# Mutating a minibinder against the dehydrogenase HI_1556

The target was the bacterial 2-hydroxyacid dehydrogenase HI_1556.

Target sequence: MISNKVPLSREAIAALPELRLVAIAATGYNHVDLDACRERGVAVCNIRHYGDHTVAEHAFMLMMALMKNLPAYQRDVAAGVWSQSRQFCHFGAPIREVHGATLAIVGSGGIGGQLAQMARAFGMEVLFAERKGATQVREERVPFDEALARADVVSLHCPLTEETRCMIAQPELMAMKPGAILINTARGGLVDEADLVAALKYGQLGGAGFDVLSSEPPSPDNPLLKARLPNLIVTPHVGWASGEAMRRLAAQLVANIEAFVDGRKVNLLI

Starting binder: MLQILLQDKDIIRIVVQPGDEVAAYTIKNDPENRKKLRKIILEAPDVIMSGNPEGLKKLLDKYDIESNYDEFIKRS

The two are predicted to dock like this:
């Protein structure tokens, strides 16, 4: 598979004999041949934990908006339904509390941990799901199928791999609780998008919130964009894009470069 | 994505790849340019994180940083 990233291969590093530092403005470093850098005394640094709070907050916001059916109520107000109702309030789509509800987190890492902390503070039960198809269940996790069956909200926080591609499709959607909510702030391609639209239209899912799509930028023909469902929220891959997260990344990048110039070692991968 | 490569005391190479396209700019590695680059990184983190080549060039020009377009390492 061809990467979209500029590879710092062994050959590329050899072509830069005066190279001293590679300061990556990201967390990911798989495009850099670390062994070649080590052999030539090239320092390599990355950015760590710049957006865990921001992405977790985005996932939590999507969950809250869908549990309350906020988009549907905003649509009703804009359409004049409340003004025409002859009542002081308008009872539209169902409103649910997160208190006492069950959140299943599929995946691991800092973002999932932050989301769990937020959810528990709001009185939710949190389940950490094991990998789909795993034969062993770690002590602090539940089997994947159990997580789907018990959860009022399922939130995805795992990488896209050949094993996780479309890990949520029609069978998994049908195994979720009637009226459950699916959140994806992780990677496009984890969920079969046509199957998701069908599950929302059929009424199996109560809603879905997605910050990622299978192709980015998406075709306007993407099923999630065309569906225009009141219980579907799509945000344009901005779950990382708080001013605070961007400032943390920028500050780390500067600190990494300045530490190297000053002869200090900070955030070194080697 | 953006990478900053320090090549000894002479050159800072700024490599950006927002998608399939690659651009690189070289600037002189001196204290003045490092100070200006610090300002750019802190003031425009969105350009840094997106790896926007046109945005990067505009910022280099805004701060009067003499830059050269560079044919950086070809894809392997």
């Amino acid at each position: 598979m061809i990467s979209n990233k500029v590879p710092l291969s062994r050959e590329a590093i050899a072509a830069l004999p005066e190279l001293r530092l590679v300061a990556i403005a990201a967390t990911g470093y798989n495009h850099v041949d670390l062994d070649a850098c080590r052999e030539r005394g090239v320092a390599v640094c990355n950015i760590r934990h710049y957006g865990d709070h921001t992405v977790a907050e985005h996932a939590f916001m999507l969950m809250m908006a869908l549990m309350k059916n906020l988009p549907a109520y905003q649509r009703d107000v804009a359409a004049g339904v409340w003004s025409q109702s002859r009542q002081f309030c308008h009872f539209g789509a169902p409103i649910r509390e997160v208190h006492g509800a069950t959140l299943a987190i599929v995946g691991s890492g800092g973002i999932g941990g932050q989301l769990a902390q937020m959810a528990r503070a709001f009185g939710m039960e949190v389940l950490f799901a094991e990998r789909k198809g795993a034969t062993q269940v770690r002590e602090e996790r539940v089997p994947f199928d159990e997580a789907l069956a018990r959860a009022d909200v399922v939130s995805l926080h795992c990488p896209l791999t050949e094993e996780t591609r479309c890990m949520i499709a029609q069978p998994e959607l049908m195994a979720m609780k009637p009226g459950a909510i699916l959140i994806n702030t992780a990677r496009g391609g984890l969920v079969d998008e046509a199957d998701l639209v069908a599950a929302l239209k059929y009424g199996q899912l109560g809603g879905a919130g997605f910050d990622v799509l299978s192709s980015e930028p998406p075709s306007p023909d993407n099923p999630l964009l065309k569906a225009r469902l009141p219980n579907l929220i799509v945000t344009p891959h901005v779950g990382w894009a708080s001013g605070e997260a961007m400032r943390r990344l920028a500050a780390q990048l500067v600190a990494n470069i300045e530490a190297f110039v000053d002869g200090r070692k900070v955030n070194l991968l080697i | 994505m953006l990478q900053i490569l320090l090549q000894d005391k002479d050159i800072i190479r700024i490599v950006v790849q927002p998608g399939d396209e690659v651009a690189a700019y070289t600037i002189k590695n001196d204290p003045e340019n490092r100070k200006k680059l610090r300002k750019i990184i802190l003031e425009a983190p969105d350009v840094i994180m997106s790896g926007n080549p046109e945005g990067l060039k505009k910022l280099l020009d805004k701060y009067d940083i003499e830059s050269n377009y560079d044919e950086f390492i070809k894809r392997s």

All structures were computer models, and all effects on binding were predicted from them rather than measured.

## 1. Q3I, Q7G and M49A

The first design combined Q3I, Q7G and M49A and scored far below the starting binder, which remained the reference. In the binder's first strand, isoleucine could not keep Q3's hydrogen bond to target H31, and glycine lost Q7's packing against target L19. In the second helix, M49 had nestled against target Y50, W240, M246 and L249, whereas alanine only grazed M246. Any of these losses could have contributed.

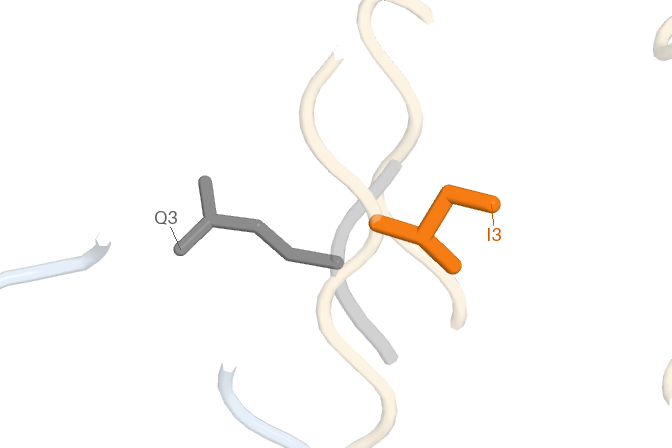
Q3I, with the old binder overlaid on the new pose, the old side chain gray and the new orange; target residues, otherwise blue, are too distant to appear. Dashes in these pictures mark polar contacts in a single prediction; the description keeps to bonds found in a majority of the models.

## 2. Q7H, I48F and I73M

With Q7H, I48F and I73M, the binder was predicted to bind worse than the reference. Position 7 moved from target L19 to L16, bulky F48 leaned on target I2, and M73 lost the fourth strand's isoleucine contacts with target A12 and L16. The binder shifted and gave up L2's backbone hydrogen bond to target A25, suggesting disturbed strand pairing.

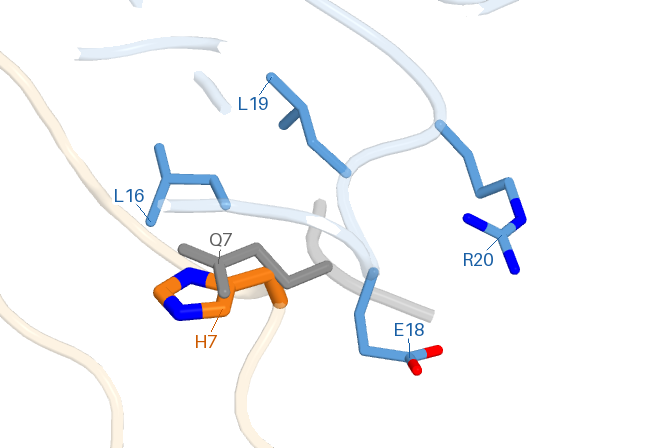
Q7H beside target L16, E18, L19 and R20.

## 3. L6D, G19H and M49I

The modelled interface deteriorated sharply with L6D, G19H and M49I. Binder L6 had bonded to the backbone of target R20 and L21 while covering L21 and F260. Aspartate formed a salt bridge with R20 instead, probably a poor trade for that hydrophobic cover. In the shifted pose, loop residue H19 only brushed target V6, while I49 kept target W240 and L249 and gained I2, but lost Y50 and M246.

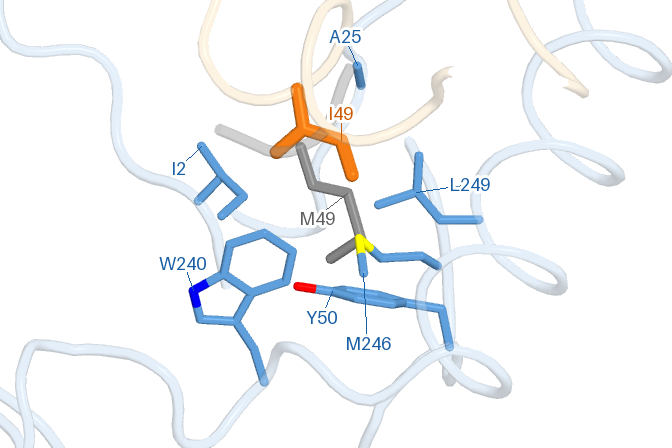
M49I among target I2, A25, Y50, W240, M246 and L249.

## 4. D8R, V15F and M49E

A design carrying D8R, V15F and M49E ranked far worse than the reference. It could not be placed reliably, so only the old contacts offered clues. Binder D8 had formed a salt bridge with target R20, which arginine might repel, and M49E put a charge where methionine had met nonpolar and aromatic side chains.

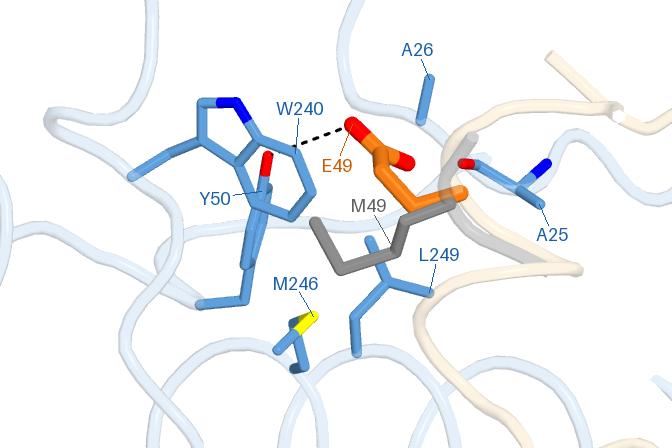
M49E with target A25, A26, Y50, W240, M246 and L249.

## 5. L2I and I73W

L2I and I73W gave what was expected to be a much weaker binder. Position 2 switched its backbone bond from target A25 to N4, and binder I4 lost its bond to target A23. Tryptophan at 73 found no lasting partner to replace target A12 and L16. Both mutations preserved hydrophobic character, so altered shape may have displaced the first strand.

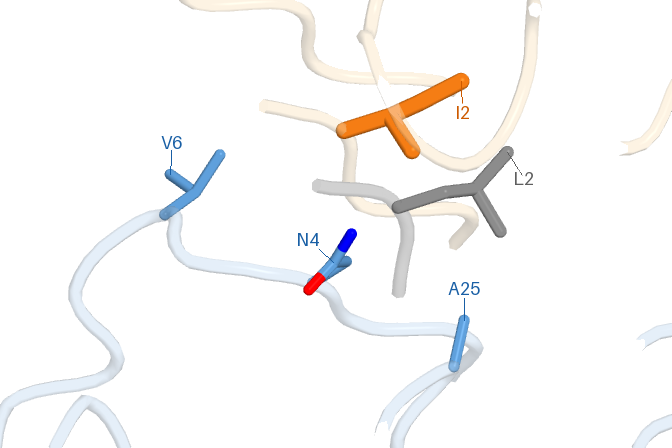
L2I near target N4, V6 and A25.

## 6. Q7Y and K9N

The design with Q7Y and K9N scored above the reference and replaced it. Loop residue K9 had lacked a stable partner, whereas asparagine, both a donor and an acceptor, hydrogen-bonded to target E18 and R20. Y7 left target L19 to rest against L21 and I257, bonding to the backbone of R20 and L21. The strand had slid by one residue, pairing binder Q3 with target A25 and binder L5 with target A23. Neither mutation could be credited alone.

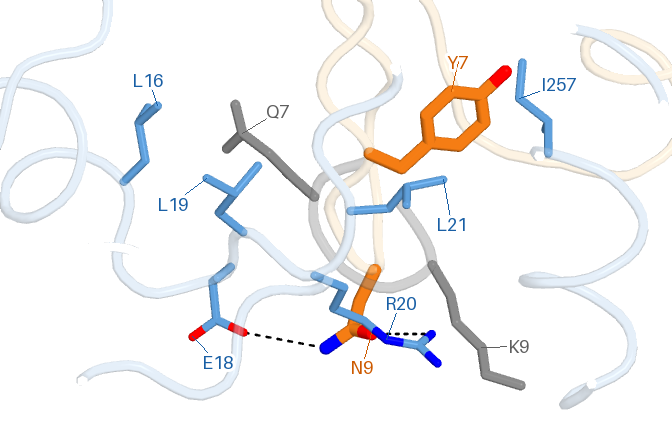
Q7Y and K9N with target L16, E18, L19, R20, L21 and I257.

## 7. M1W, Q3L and I4L

Adding M1W, Q3L and I4L put the design far below the new reference. Position 1 lost its packing against target W240, and position 3 lost its backbone bond to target A25. L4 kept target L8 but exchanged H31 for V22. The start of the strand apparently fitted less well despite its nonpolar side chains.

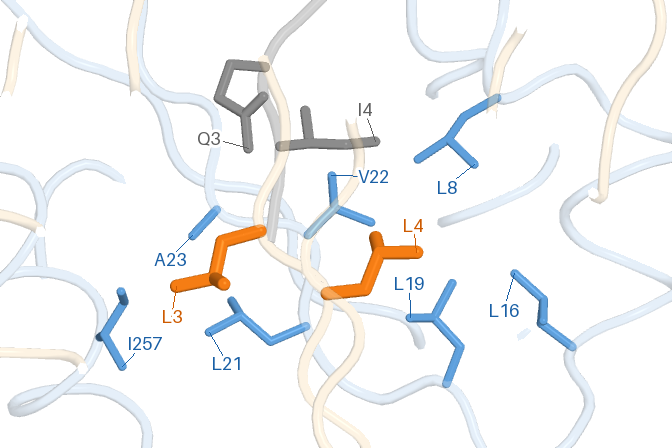
I4L and Q3L, with the old binder overlaid on the new pose, near target L8, L16, L19, L21, V22, A23 and I257.

## 8. R13E, A24I and M49A

With R13E, A24I and M49A, the modelled interface improved, and this design became the reference. In the second strand, R13 had only skimmed target L16, but glutamate formed a salt bridge with target K5. In the third, isoleucine reached target N4 and K5, where alanine had made no steady contact. A49 lost target Y50 but touched W240, M246 and L249, and the first strand regained its original pairing.

M49A had also appeared in low-ranking design 1, so the new contacts around target K5 were a plausible, though unproven, source of the gain.

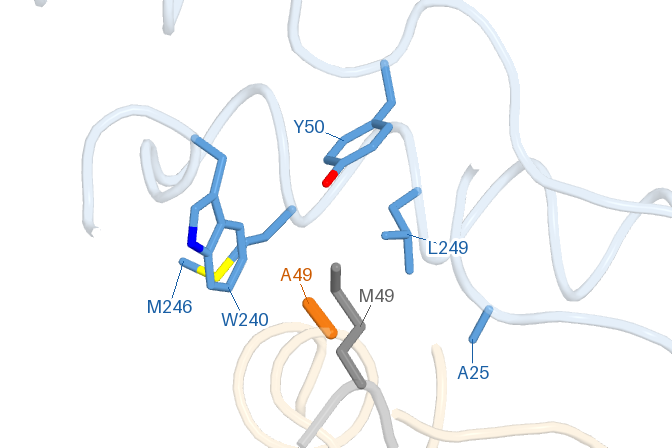
M49A among target A25, Y50, W240, M246 and L249.

## 9. E13F, I48G and E54S

Predicted binding became much worse with E13F, I48G and E54S. Phenylalanine removed the salt bridge to target K5. Glycine at 48 gave up light contacts with target L249 and L253 and may have loosened the second helix. Position 54, in the third helix, had no consistent target contact before or after.

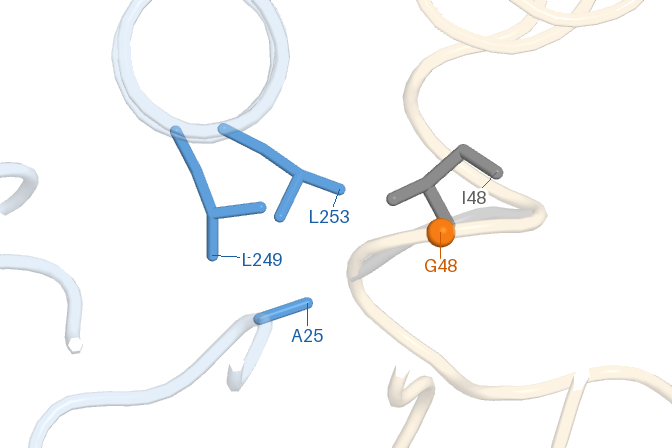
I48G beside target A25, L249 and L253.

## 10. D8E and S67A

D8E and S67A left the ranking essentially unchanged and were not carried forward. Glutamate preserved D8's backbone bond to target E18 and salt bridge with R20, suggesting that this loop accepted either length of acidic side chain. Neither serine nor alanine at loop position 67 engaged the target.

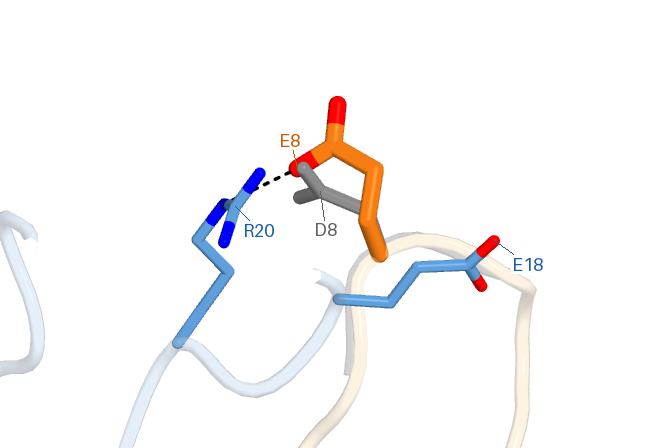
D8E with target E18 and R20.

## 11. M1T, Q3L and E13D

Together, M1T, Q3L and E13D ranked far worse than the reference. Threonine lost M1's packing against target V6 and H31. Leucine replaced Q3's hydrogen bonds to target H31 and the K5 backbone with nonpolar contacts to target L8 and I24. D13 kept the negative charge but not the bridge to target K5, perhaps because it was too short.

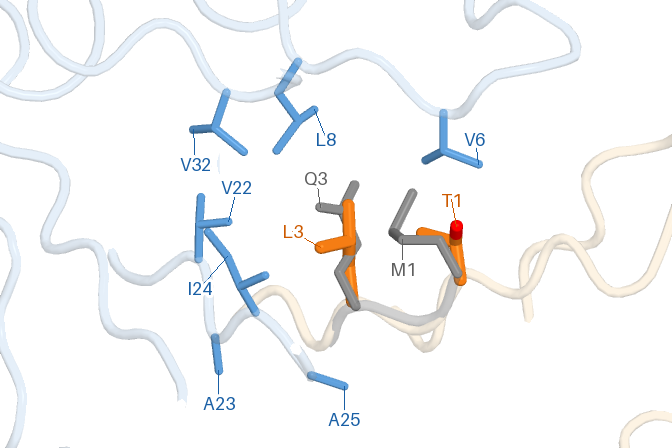
Q3L and M1T near target V6, L8, V22, A23, I24, A25 and V32.

## 12. L2S and R38K

A design with L2S and R38K scored about level with the reference, which was retained. Serine lost L2's packing against target A25 but kept the backbone bond, possibly the more important contact. In the first helix, lysine reproduced arginine's packing against target V254 and salt bridge with E258.

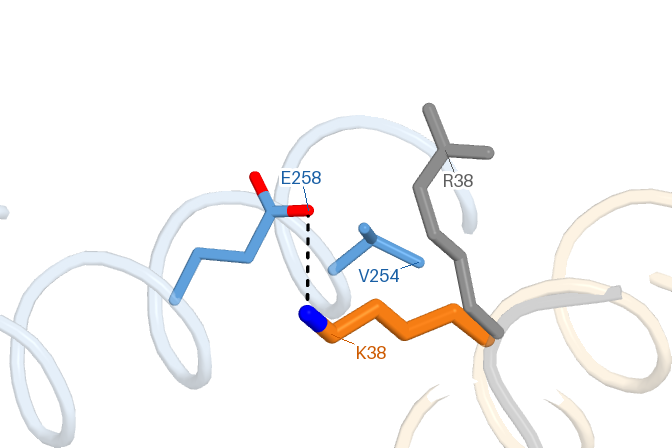
R38K beside target V254 and E258.

## 13. Q3L and E13L

The binder bearing Q3L and E13L was expected to be far weaker than the reference. L3 lay against target I24 and H31 without glutamine's hydrogen bonds, and L13 could not pair with the charge of target K5. The pose also moved, breaking binder D8's backbone bond to target E18. Hydrophobic contact seemed a poor substitute for these polar links.

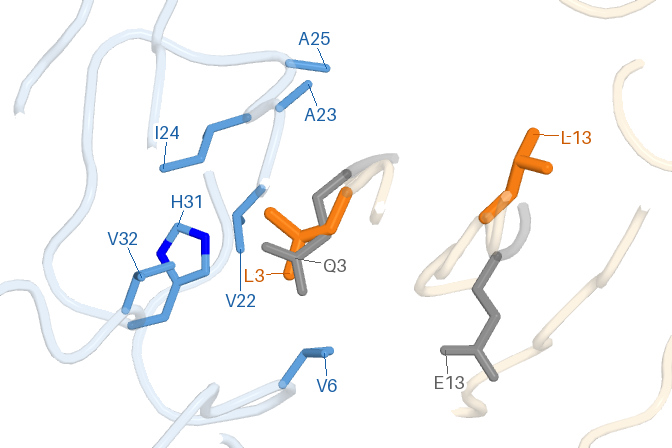
Q3L and E13L with target V6, V22, A23, I24, A25, H31 and V32.

## 14. Q17L and P45M

After Q17L and P45M, the modelled interface deteriorated greatly. Position 17 lost only a faint contact with target V6. In the second helix, M45 kept target M246 and traded R247 for L249 and A250. These local changes did not clearly explain the drop, though binder Q3 and V15 also lost contacts with target K5, as did binder A49 with target L249.

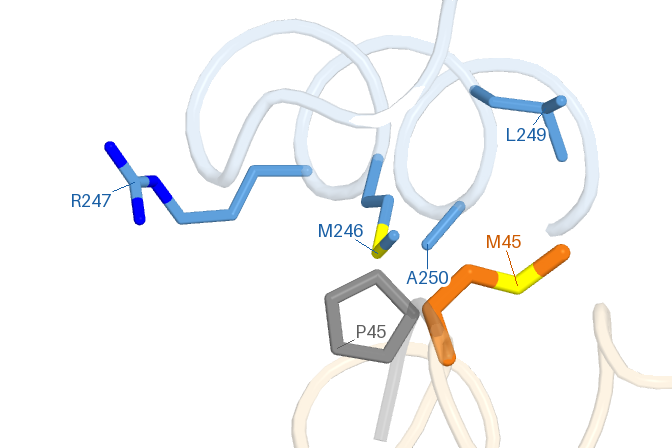
P45M among target M246, R247, L249 and A250.

## 15. D8N and R38K

Pairing D8N with R38K gave a design predicted to bind much worse than the reference. Neutral N8 hydrogen-bonded to target E18 and R20 but lost the R20 salt bridge, and the shifted binder also lost E13's bridge to target K5. K38 still paired with target E258 and had been tolerated in design 12, making D8N the likelier cause.

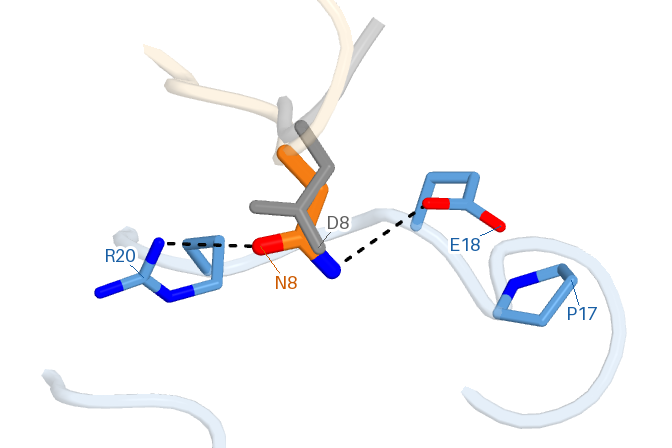
D8N beside target P17, E18 and R20.

## What the predictions favored

Design 8 ranked best overall, carrying Q7Y, K9N, R13E, A24I and M49A in a confidently modelled interface.

Final binder: MLQILLYDNDIIEIVVQPGDEVAIYTIKNDPENRKKLRKIILEAPDVIASGNPEGLKKLLDKYDIESNYDEFIKRS

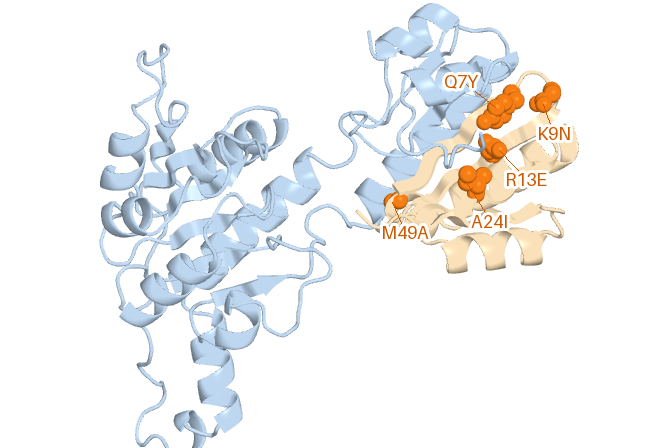
The final complex, with the target pale blue, the binder pale orange and side chains changed from the start as orange spheres.

The predictions favored a first strand whose positions 2, 4 and 6 paired with the target backbone between R20 and A25, with hydrophobic I4, L5, L6 and Y7 covering target L16, L19, L21, V22, I257 and F260. From the binder's helices, nonpolar I41, L42, P45 and A49 met target W240 and the helical face from M246 to V254.

Around this core, the preferred side chains were polar: glutamine at 3 for target K5 and H31, an acid at 8 for target R20, asparagine at 9 for target E18, glutamate at 13 for target K5, and arginine or lysine at 38 for target E258. Binder I24 added packing against target N4 and K5.

Because mutations always came in groups, single-position lessons remained inferences. The models argued against a hydrophobic residue at 3, an acid at 6 or 49, losing the negative charge at 8, and shortening or neutralizing E13.